# Fitting a helical minibinder to a mixed protein surface

How can one helix satisfy a surface that is greasy in one place and polar right beside it? This site set hydrophobic side chains on helices next to loops offering glutamates, amides and backbone groups. Covering the former sheds water cheaply, while covering the latter costs hydrogen bonds that a binder must replace.

The target was the periplasmic component/surface adhesin of an ABC-type metal ion transport system from Cyanobacteriota, and the binder was an 81-residue minibinder. All structures and effects described here came from computational prediction, and none was confirmed by experiment.

Target sequence: MNVNPQSEGRKQTLLKKAEGKGQKAKGLVPIVSSNASRQPYGWIAVTTLILGVLISGCNSTKSKPIGSEQSDKPQVVSTSTIITDWTEQVGGDEIQLKGILKPGADPHVYEPVPMDSQVLEDADLILYNGYNLEPGLIKLMNSAGVKAKKLAVGEVVKPLDFNYSGKRTPDPHVWGDAKNAIAMVNAIRDQLIELSPEDKEKFTQNAAQLTAQLQQVDVWITQQIQTIPEKQRKLVTTHDAFQYYSRAYNIPVAGTLIGISTEEQPSAQTVKRLSDSVKAVGVPAIFAETTINPALIKTVAQEAGVKLAPRELYSDSIGAPGGEGDSYVKMMVANTRTIVEALGGQYRAFEATQKPKTTSTR

Starting binder: DPILDIFELLIQLFQLERQLARNQARMIALAEQGGGGHHRRMQRYYQRERAQILRQMRRVERRLERRMQQHQRKRQRQRHH

Modelled complex:
């Protein structure tokens, strides 16, 4: 990836041969356009996402200059973009950080590439979510060639469980509660201190700054959700990623198309049952998610006569660099705005400070 | 009933999109390994697989478009009555 699009000749050739018509985006575009075909961009976006993910794996974006000059820094690898964001903020310039998943990637279904094996094998510390959020990467990091210490960051908190076929299965989406995020950030801090004790003061200060922001975000989300009229304060989303947010901030999840893992597909009957019931839920809108093709949830909204919210939720990934949700804090703020505005609440912007704002913590 | 067919076709398309993504990842991984006779056989295999997935996607897309047009016309007629 020196030039992700610049290996262009070869990538385009492979894609053109496989599709039979170079720029097949046009041949793939007219889907789900029930009302006249003005939606070619939905399919183009899906195709672009697939292409971008595959291209990025070849040359590793900006990773090259660091490996050659900073061999004395701890080599830290993180999996989800959320853990990568926290680890970058806590570790700062004192670590070499490589995040395997990129913004917009779905950790549930991510298929590892050979470079991921090398990255994991070269690591001094591996930070991942656990609770089977990223099963492909979990399998890979447990291979015999990977010797780094591994921390399942999400497993430092008690999970919500759900029953699946008589089995209790932990819900991996633990970051949806900002209090859990604080515990996870502190676990990252402690592992970085163990790895590099000479940097203890820096990691401690950085974690304190981040957790102070998370405390403010937690309070702000609670207040914002309370502005939604109670009868409309319910989430209908694409996959079941918001149960921790729901519990923490008192907004029930009233329905989803997909369970806690996008590895599994719903049956058409399950989708129809949600479509039939969504009208009775009494919500002004239902939600698409940035990591999942919105066609199915959009069709449910149309059939039920309920609005699809105009903004998507960030569920399993932060957003693109430079965008609205390109950190955990910004993702949580953006999601809360999207929910509050779509469900009839009163949005008031989040204003973070560097200092703790607790007035009376017991 | 007709909406059930639409949902089924959307689910099929989602599954095909995942198959296409896996195929693309494997083609990129193969290109990183270099050449040889085995490499050329696997490259042709993945290219054929991709072509088949794309053909299936086009068939599903055409059926889906037709079903959605039929369903949309039926809903518009019901709203006018």
């Amino acid at each position: 990836m020196n030039v992700n699009p610049q290996s262009e000749g070869r990538k385009q050739t492979l894609l053109k041969k496989a599709e039979g018509k170079g720029q097949k985006a046009k041949g793939l575009v007219p889907i789900v356009s029930s009302n006249a075909s003005r939606q070619p961009y939905g399919w183009i976006a899906v195709t672009t996402l697939i292409l971008g993910v595959l291209i990025s794996g070849c040359n590793s974006t900006k990773s090259k200059p660091i490996g050659s000059e900073q061999s004395d820094k701890p080599q830290v690898v993180s999996t989800s973009t959320i853990i990568t964001d926290w680890t970058e903020q806590v570790g700062g310039d004192e670590i070499q950080l490589k995040g395997i998943l990129k913004p917009g990637a779905d950790p549930h279904v991510y298929e590892p590439v050979p470079m991921d094996s090398q990255v994991l094998e070269d690591a001094d510390l591996i930070l991942y979510n656990g609770y089977n959020l990223e099963p492909g990467l979990i399998k890979l990091m447990n291979s015999a060639g990977v010797k780094a210490k591994k921390l399942a960051v999400g497993e430092v908190v008690k999970p919500l469980d759900f029953n699946y076929s008589g089995k209790r299965t932990p819900d991996p989406h633990v970051w949806g509660d900002a209090k859990n995020a604080i515990a996870m950030v502190n676990a990252i801090r402690d592992q970085l201190i163990e790895l590099s004790p000479e940097d203890k003061e820096k990691f401690t200060q950085n974690a304190a700054q981040l957790t102070a922001q998370l405390q403010q975000v937690d309070v702000w989300i609670t207040q914002q959700i309370q502005t939604i009229p109670e009868k409309q304060r319910k989430l209908v989303t694409t996959h079941d990623a918001f149960q921790y947010y729901s519990r923490a901030y008192n907004i029930p999840v009233a329905g989803t198309l997909i369970g806690i893992s996008t590895e599994e597909q719903p049956s058409a009957q399950t989708v129809k049952r949600l479509s039939d019931s969504v009208k009775a839920v009494g919500v002004p809108a239902i939600f698409a998610e940035t990591t999942i093709n919105p066609a199915l949830i959009k069709t449910v909204a149309q059939e039920a006569g309920v609005k699809l919210a105009p903004r998507e939720l960030y569920s399993d990934s932060i957003g693109a660099p430079g965008g609205e949700g390109d950190s955990y804090v910004k993702m949580m703020v953006a999601n809360t705005r999207t929910i509050v505005e779509a469900l009839g609440g009163q949005y008031r912007a989040f204003e973070a400070t560097q200092k703790p704002k607790t007035t009376s913590t017991r | 009933d007709p909406i059930l067919d639409i949902f089924e076709l959307l689910i099929q398309l989602f599954q095909l999109e995942r198959q296409l993504a896996r195929n693309q990842a494997r083609m990129i991984a193969l290109a990183e390994q270099g050449g040889g006779g085995h490499h050329r056989r696997m490259q042709r295999y993945y290219q054929r697989e991709r072509a088949q997935i794309l053909r299936q996607m086009r068939r599903v897309e055409r059926r889906l478009e037709r079903r959605m047009q039929q369903h949309q016309r039926k809903r518009q007629r019901q709203r006018h009555h």

The binder's first helix lay across the site, while its second reached target Gln302 and Glu303. Each round mutated the best design so far, called the template, and was compared with it.

## Round 1: positions 21 and 32

For predicted binding, p.Ala21Arg + p.Glu32Gln was inconsequential. Binder position 21, on the first helix, made no lasting contact as either alanine or arginine. Further along, position 32 traded a glancing touch of target Pro114 for one of Met115. The binder moved, and its Arg75 gained a salt bridge to target Glu303, but the template stayed unchanged.

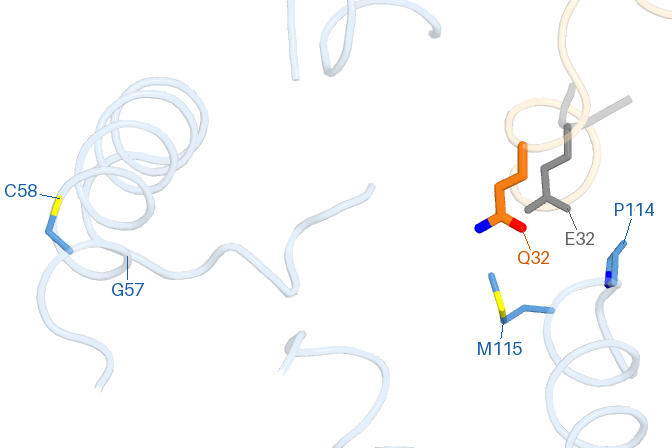
The p.Glu32Gln site near target Pro114 and Met115, with the old side chain in gray, the new one in orange and target residues in blue. These views use one predicted model apiece and draw its polar contacts as dashes; the text goes by what most predictions agree on, which may be fewer bonds.

## Round 2: positions 47, 61, 68 and 71

The set p.Gln47Val + p.Glu61Val + p.Met68Trp + p.His71Asn left an about equally good predicted binder and was not kept. All four sat on the second helix. Position 47 remained out of contact, and Val61 lost the glutamate's contacts with target Leu28 and Trp43. The bulky Trp68 reached target Gln302, while Asn71 preserved the histidine's hydrogen bond to target Glu303, as an amide readily can.

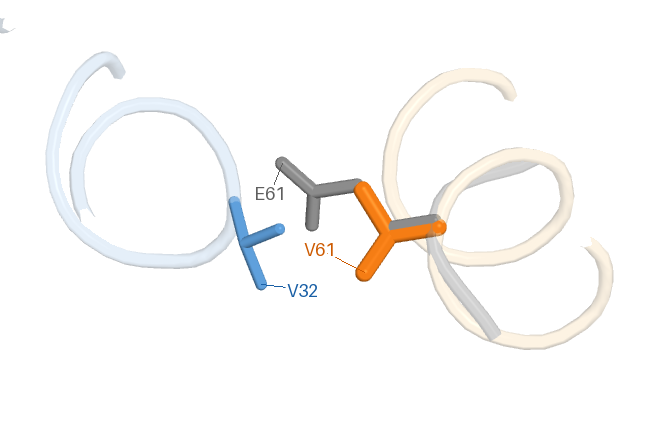
The p.Glu61Val site near target Val32, with the old binder laid onto the new pose.

## Round 3: positions 7, 18, 32 and 61

The model said p.Phe7Gln + p.Arg18Ile + p.Glu32Lys + p.Glu61Gln greatly weakened the interface, and the variant was discarded. It could not be placed reliably, so only the old contacts offered clues.

Binder Phe7, early in the first helix, had nestled among target Ala268, Val271, Lys272, Ser275, Thr299 and Val300, a largely nonpolar patch poorly suited to glutamine. Binder Arg18 had hydrogen-bonded to the backbone of target Thr262 and Glu263, which an isoleucine side chain cannot do. Either loss could have mattered, and the changes at the less engaged positions 32 and 61 could not be excluded.

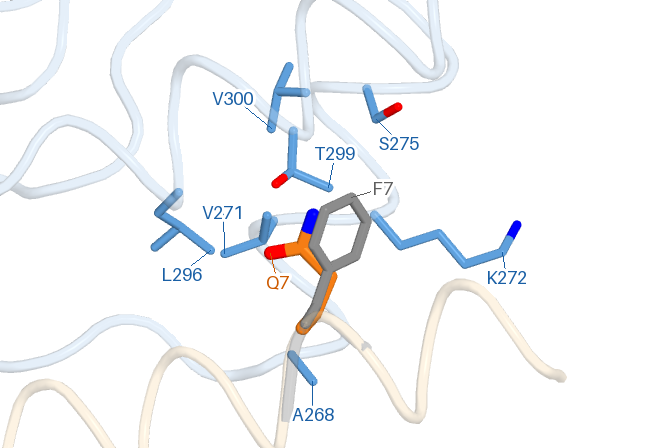
The p.Phe7Gln site among target Ala268, Val271, Lys272, Thr299 and Val300, with the variant laid onto the earlier pose.

## Round 4: positions 13, 14, 58 and 65

Applied to the template, p.Leu13Gln + p.Phe14Arg + p.Arg58Gln + p.Glu65Arg favored predicted binding, and all four mutations were carried forward.

Binder Phe14, on the first helix, had simply rested against target Gln265. Arg14 kept that contact and added hydrogen bonds to Gln265 and to the backbone of target Thr262 and Glu264. A flexible side chain tipped with donors suits a loop with available carbonyls, making this the likeliest source of the gain, though it was not tested alone. Binder position 13 gave up target Ile31 and Trp43 and only grazed Ala295. Positions 58 and 65, on the second helix, had no persistent contacts before or after.

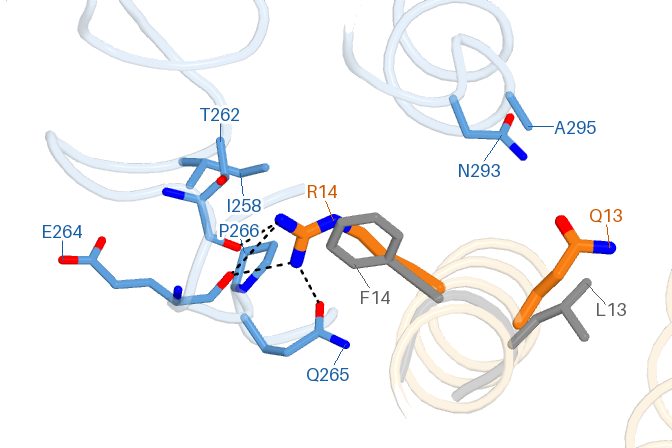
The p.Phe14Arg and p.Leu13Gln sites with target Thr262, Glu264, Gln265 and Ala295.

## Round 5: positions 21 and 30

Placed in the template, p.Ala21Arg + p.Leu30Val favorably shifted predicted binding, and this variant became the new template. Binder Arg21 now brushed target Val109 and Glu111, which alanine had not reached, while position 30 on the same helix stayed out of contact. The binder resettled, bringing its Glu8 against target Ala268.

These small changes did not clearly explain the gain. Arg21 had also appeared in the neutral first round, with a different companion and template, so it could not be credited alone.

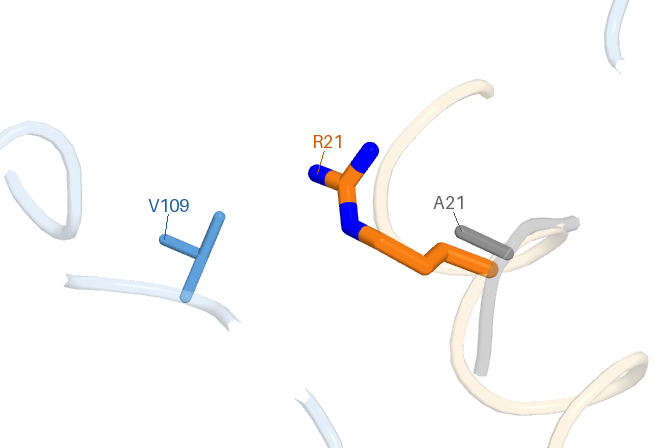
The p.Ala21Arg site near target Val109, with the old binder laid onto the new pose.

## Round 6: positions 1, 7, 8 and 11

For predicted binding, p.Asp1Gln + p.Phe7Ala + p.Glu8Tyr + p.Ile11Val was harmful, so the template stood. Binder Ala7 still met target Ala268 and Val271 but no longer reached Lys272, Thr299 or Val300. One turn along, Val11 kept target Pro266 and lost Ser267 and Ala268. Tyr8 only skimmed target Ala268, and the binder's N-terminal residue lost a faint contact with Lys272.

Shrinking two neighboring hydrophobic side chains probably left the patch underfilled. The binder also moved, separating its Arg14 from target Ile258.

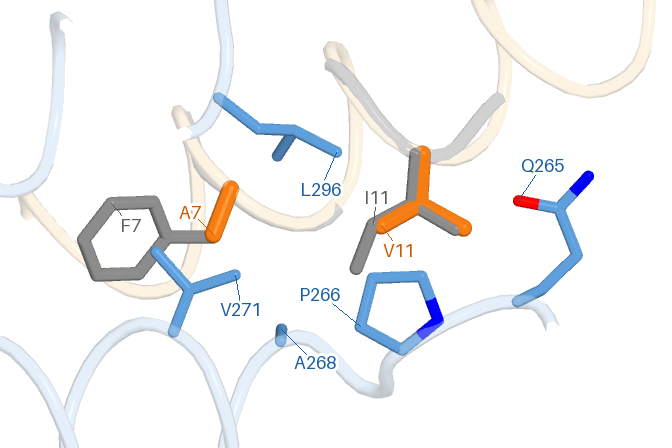
The p.Phe7Ala and p.Ile11Val sites with target Pro266, Ala268 and Val271, with the old binder laid onto the new pose.

## Round 7: positions 39 and 55

The pair p.His39Asn + p.Arg55Gln left predicted affinity about the same and was not adopted. Both positions lay on the second helix, and neither engaged the target before or after. Swapping one polar residue for another there presumably changed little that the target could sense.

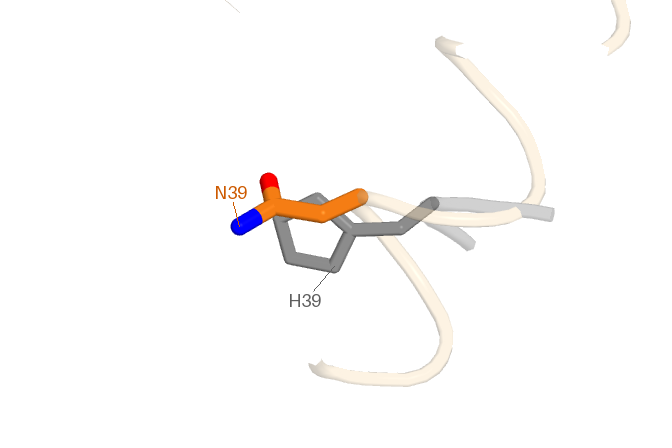
The p.His39Asn site, with no target residue close enough to be drawn.

## Round 8: positions 15, 18, 26 and 68

The model said p.Gln15Arg + p.Arg18Leu + p.Arg26Lys + p.Met68Phe left binding essentially intact, and the template was retained. Binder position 15 lost its hydrogen bond to target Gln265. Leu18 gave up the arginine's backbone hydrogen bonds to target Thr262 and Glu263 and leaned on Val109 instead. Phe68 sat more fully against target Thr299 than methionine had, and position 26 remained free.

New nonpolar contact may have offset the lost hydrogen bonds, or those bonds may have been worth little with binder Arg14 already holding the loop.

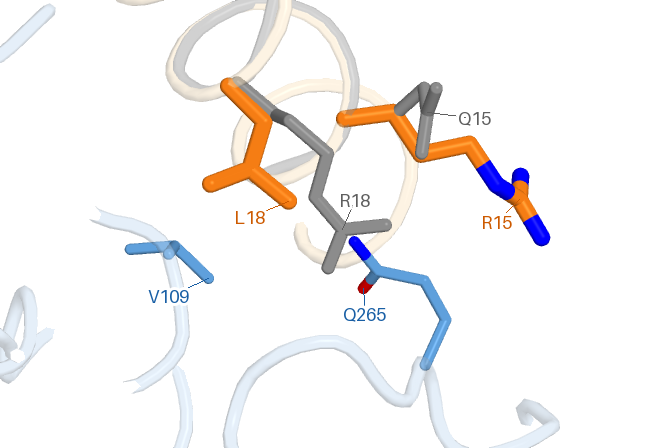
The p.Arg18Leu and p.Gln15Arg sites with target Val109 and Gln265, with the old binder laid onto the new pose.

## Round 9: positions 22 and 24

Applied to the template, p.Arg22Lys + p.Gln24Glu was binding-neutral in the prediction and was set aside. Binder Lys22, on the first helix, stayed against target Glu111 but lost the arginine's salt bridge. Glu24 made a fleeting contact with target Thr47 where glutamine had none. The salt bridge appeared dispensable, perhaps because water competes well for such charges.

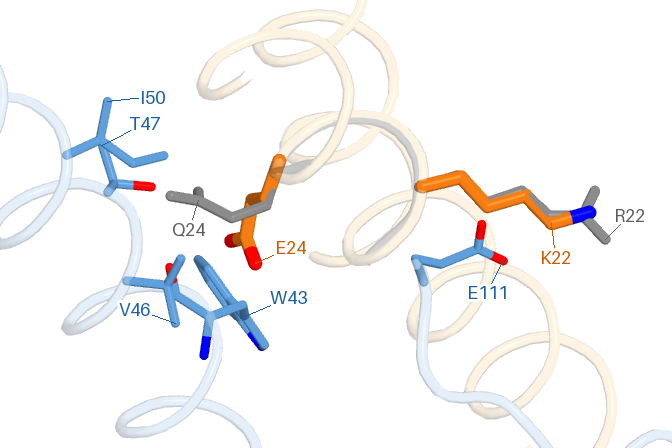
The p.Gln24Glu and p.Arg22Lys sites with target Thr47 and Glu111, with the old binder laid onto the new pose.

## Round 10: positions 13 and 18

Placed in the template, p.Gln13Leu + p.Arg18Leu left predicted binding about where it was, and neither mutation was kept. Restoring binder Leu13 removed light contacts with target Asn293 and Ala295, and Leu18 again exchanged backbone hydrogen bonds for target Val109. The result suggested that Gln13 had not driven the gain in round 4 and that binder Arg18 was replaceable in this template.

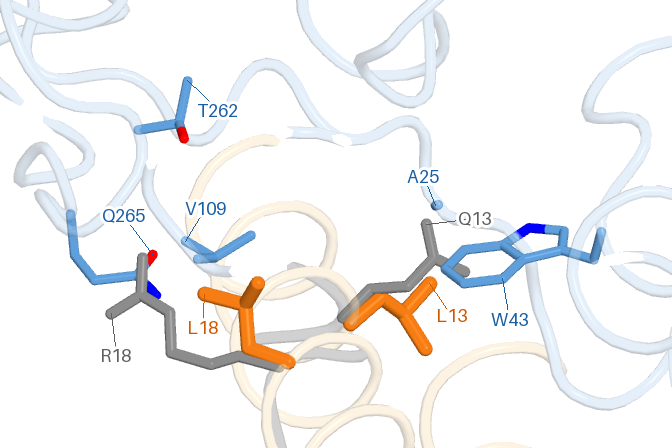
The p.Arg18Leu and p.Gln13Leu sites with target Val109, Thr262 and Gln265, with the old binder laid onto the new pose.

## Round 11: positions 13, 14, 21 and 24

For predicted binding, p.Gln13Phe + p.Arg14His + p.Arg21Tyr + p.Gln24Leu was detrimental, and the template remained. Binder His14 still hydrogen-bonded to target Gln265 but lost Ile258 and the backbone of Thr262 and Glu264. Tyr21 gained contact with target Tyr110 and a hydrogen bond to the Glu111 backbone, while Phe13 and Leu24 found no stable partner.

Histidine, like the original phenylalanine, lacks arginine's reach and spread of donors. That plausibly explained the decline, although the other mutations may have contributed.

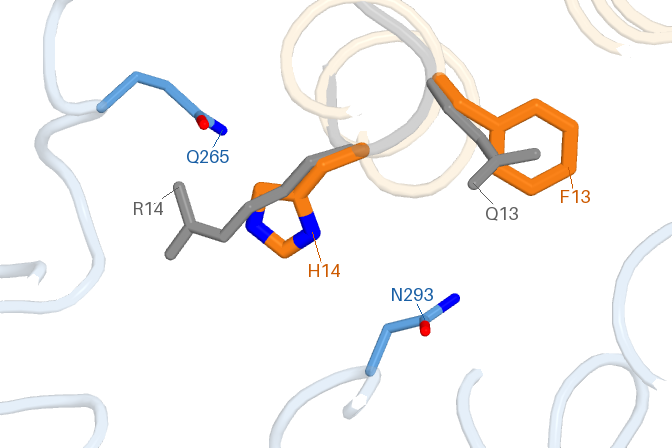
The p.Arg14His and p.Gln13Phe sites with target Gln265 and Asn293, with the old binder laid onto the new pose.

## Round 12: positions 7, 18, 21 and 32

The set p.Phe7Ser + p.Arg18His + p.Arg21Tyr + p.Glu32Asp left a far weaker predicted binder and was dropped. No trustworthy binding arrangement emerged. In the template, binder Arg18 had bonded to the target loop, Arg21 had brushed Val109 and Glu111, and Glu32 had rested on Pro114.

The chief suspect was Ser7, too small and polar to cover the patch around target Val271 and Val300. Every variant lacking Phe7 fared worse, though each carried other mutations too.

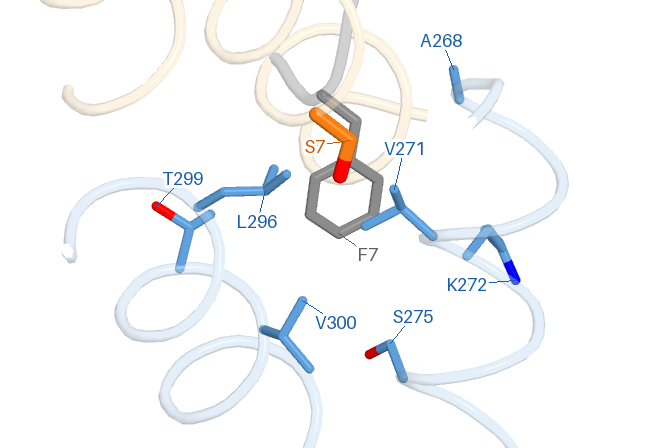
The p.Phe7Ser site among target Ala268, Val271, Lys272, Thr299 and Val300, with the variant laid onto the earlier pose.

## Round 13: positions 24 and 71

The model said p.Gln24Glu + p.His71Arg left the interface about as strong as before, so the template was unchanged. Binder Arg71 replaced a hydrogen bond to target Glu303 with a salt bridge, and position 24 stayed clear of the target. Histidine, asparagine and arginine all engaged Glu303, suggesting that several donors would serve.

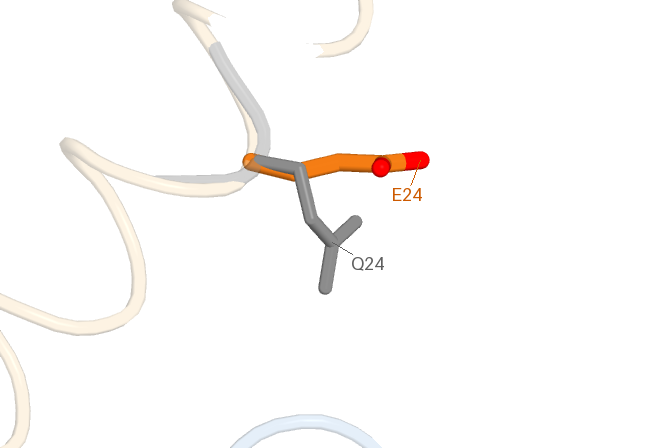
The p.Gln24Glu site, with the old binder laid onto the new pose and no target residue close enough to be drawn.

## The final design

The best design came from round 5 and carried p.Leu13Gln + p.Phe14Arg + p.Ala21Arg + p.Leu30Val + p.Arg58Gln + p.Glu65Arg. It was predicted to bind better than the starting binder, with a confidently modelled interface.

Final binder: DPILDIFELLIQQRQLERQLRRNQARMIAVAEQGGGGHHRRMQRYYQRERAQILRQMQRVERRLRRRMQQHQRKRQRQRHH

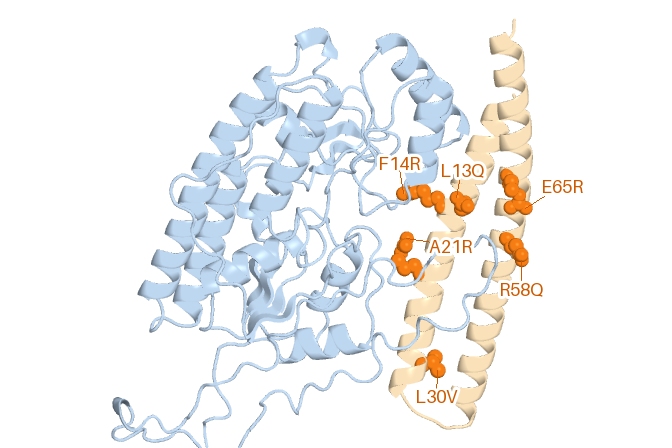
The final complex, with the target in pale blue, the binder in pale orange and side chains that differ from the start as orange spheres.

## What this target wants

The predictions favored a first helix with a hydrophobic stretch followed by a polar one. Binder Phe7, flanked by Ile3, Leu4, Leu10 and Ile11, covered the target helices around Ala268, Val271, Leu296 and Val300. At binder position 14, the preferred residue was arginine, long enough to donate hydrogen bonds to the target loop from Thr262 to Gln265.

Binder Gln15, Glu17, Arg18, Arg22, His71 and Arg75 supplied further polar contacts. Several were negotiable: position 18 accepted leucine, 22 accepted lysine and 71 accepted other donors, while an extra salt bridge brought no evident reward. The predictions argued mainly against small or polar residues at position 7, against shrinking positions 7 and 11 together, and against replacing Arg14 with a shorter aromatic side chain.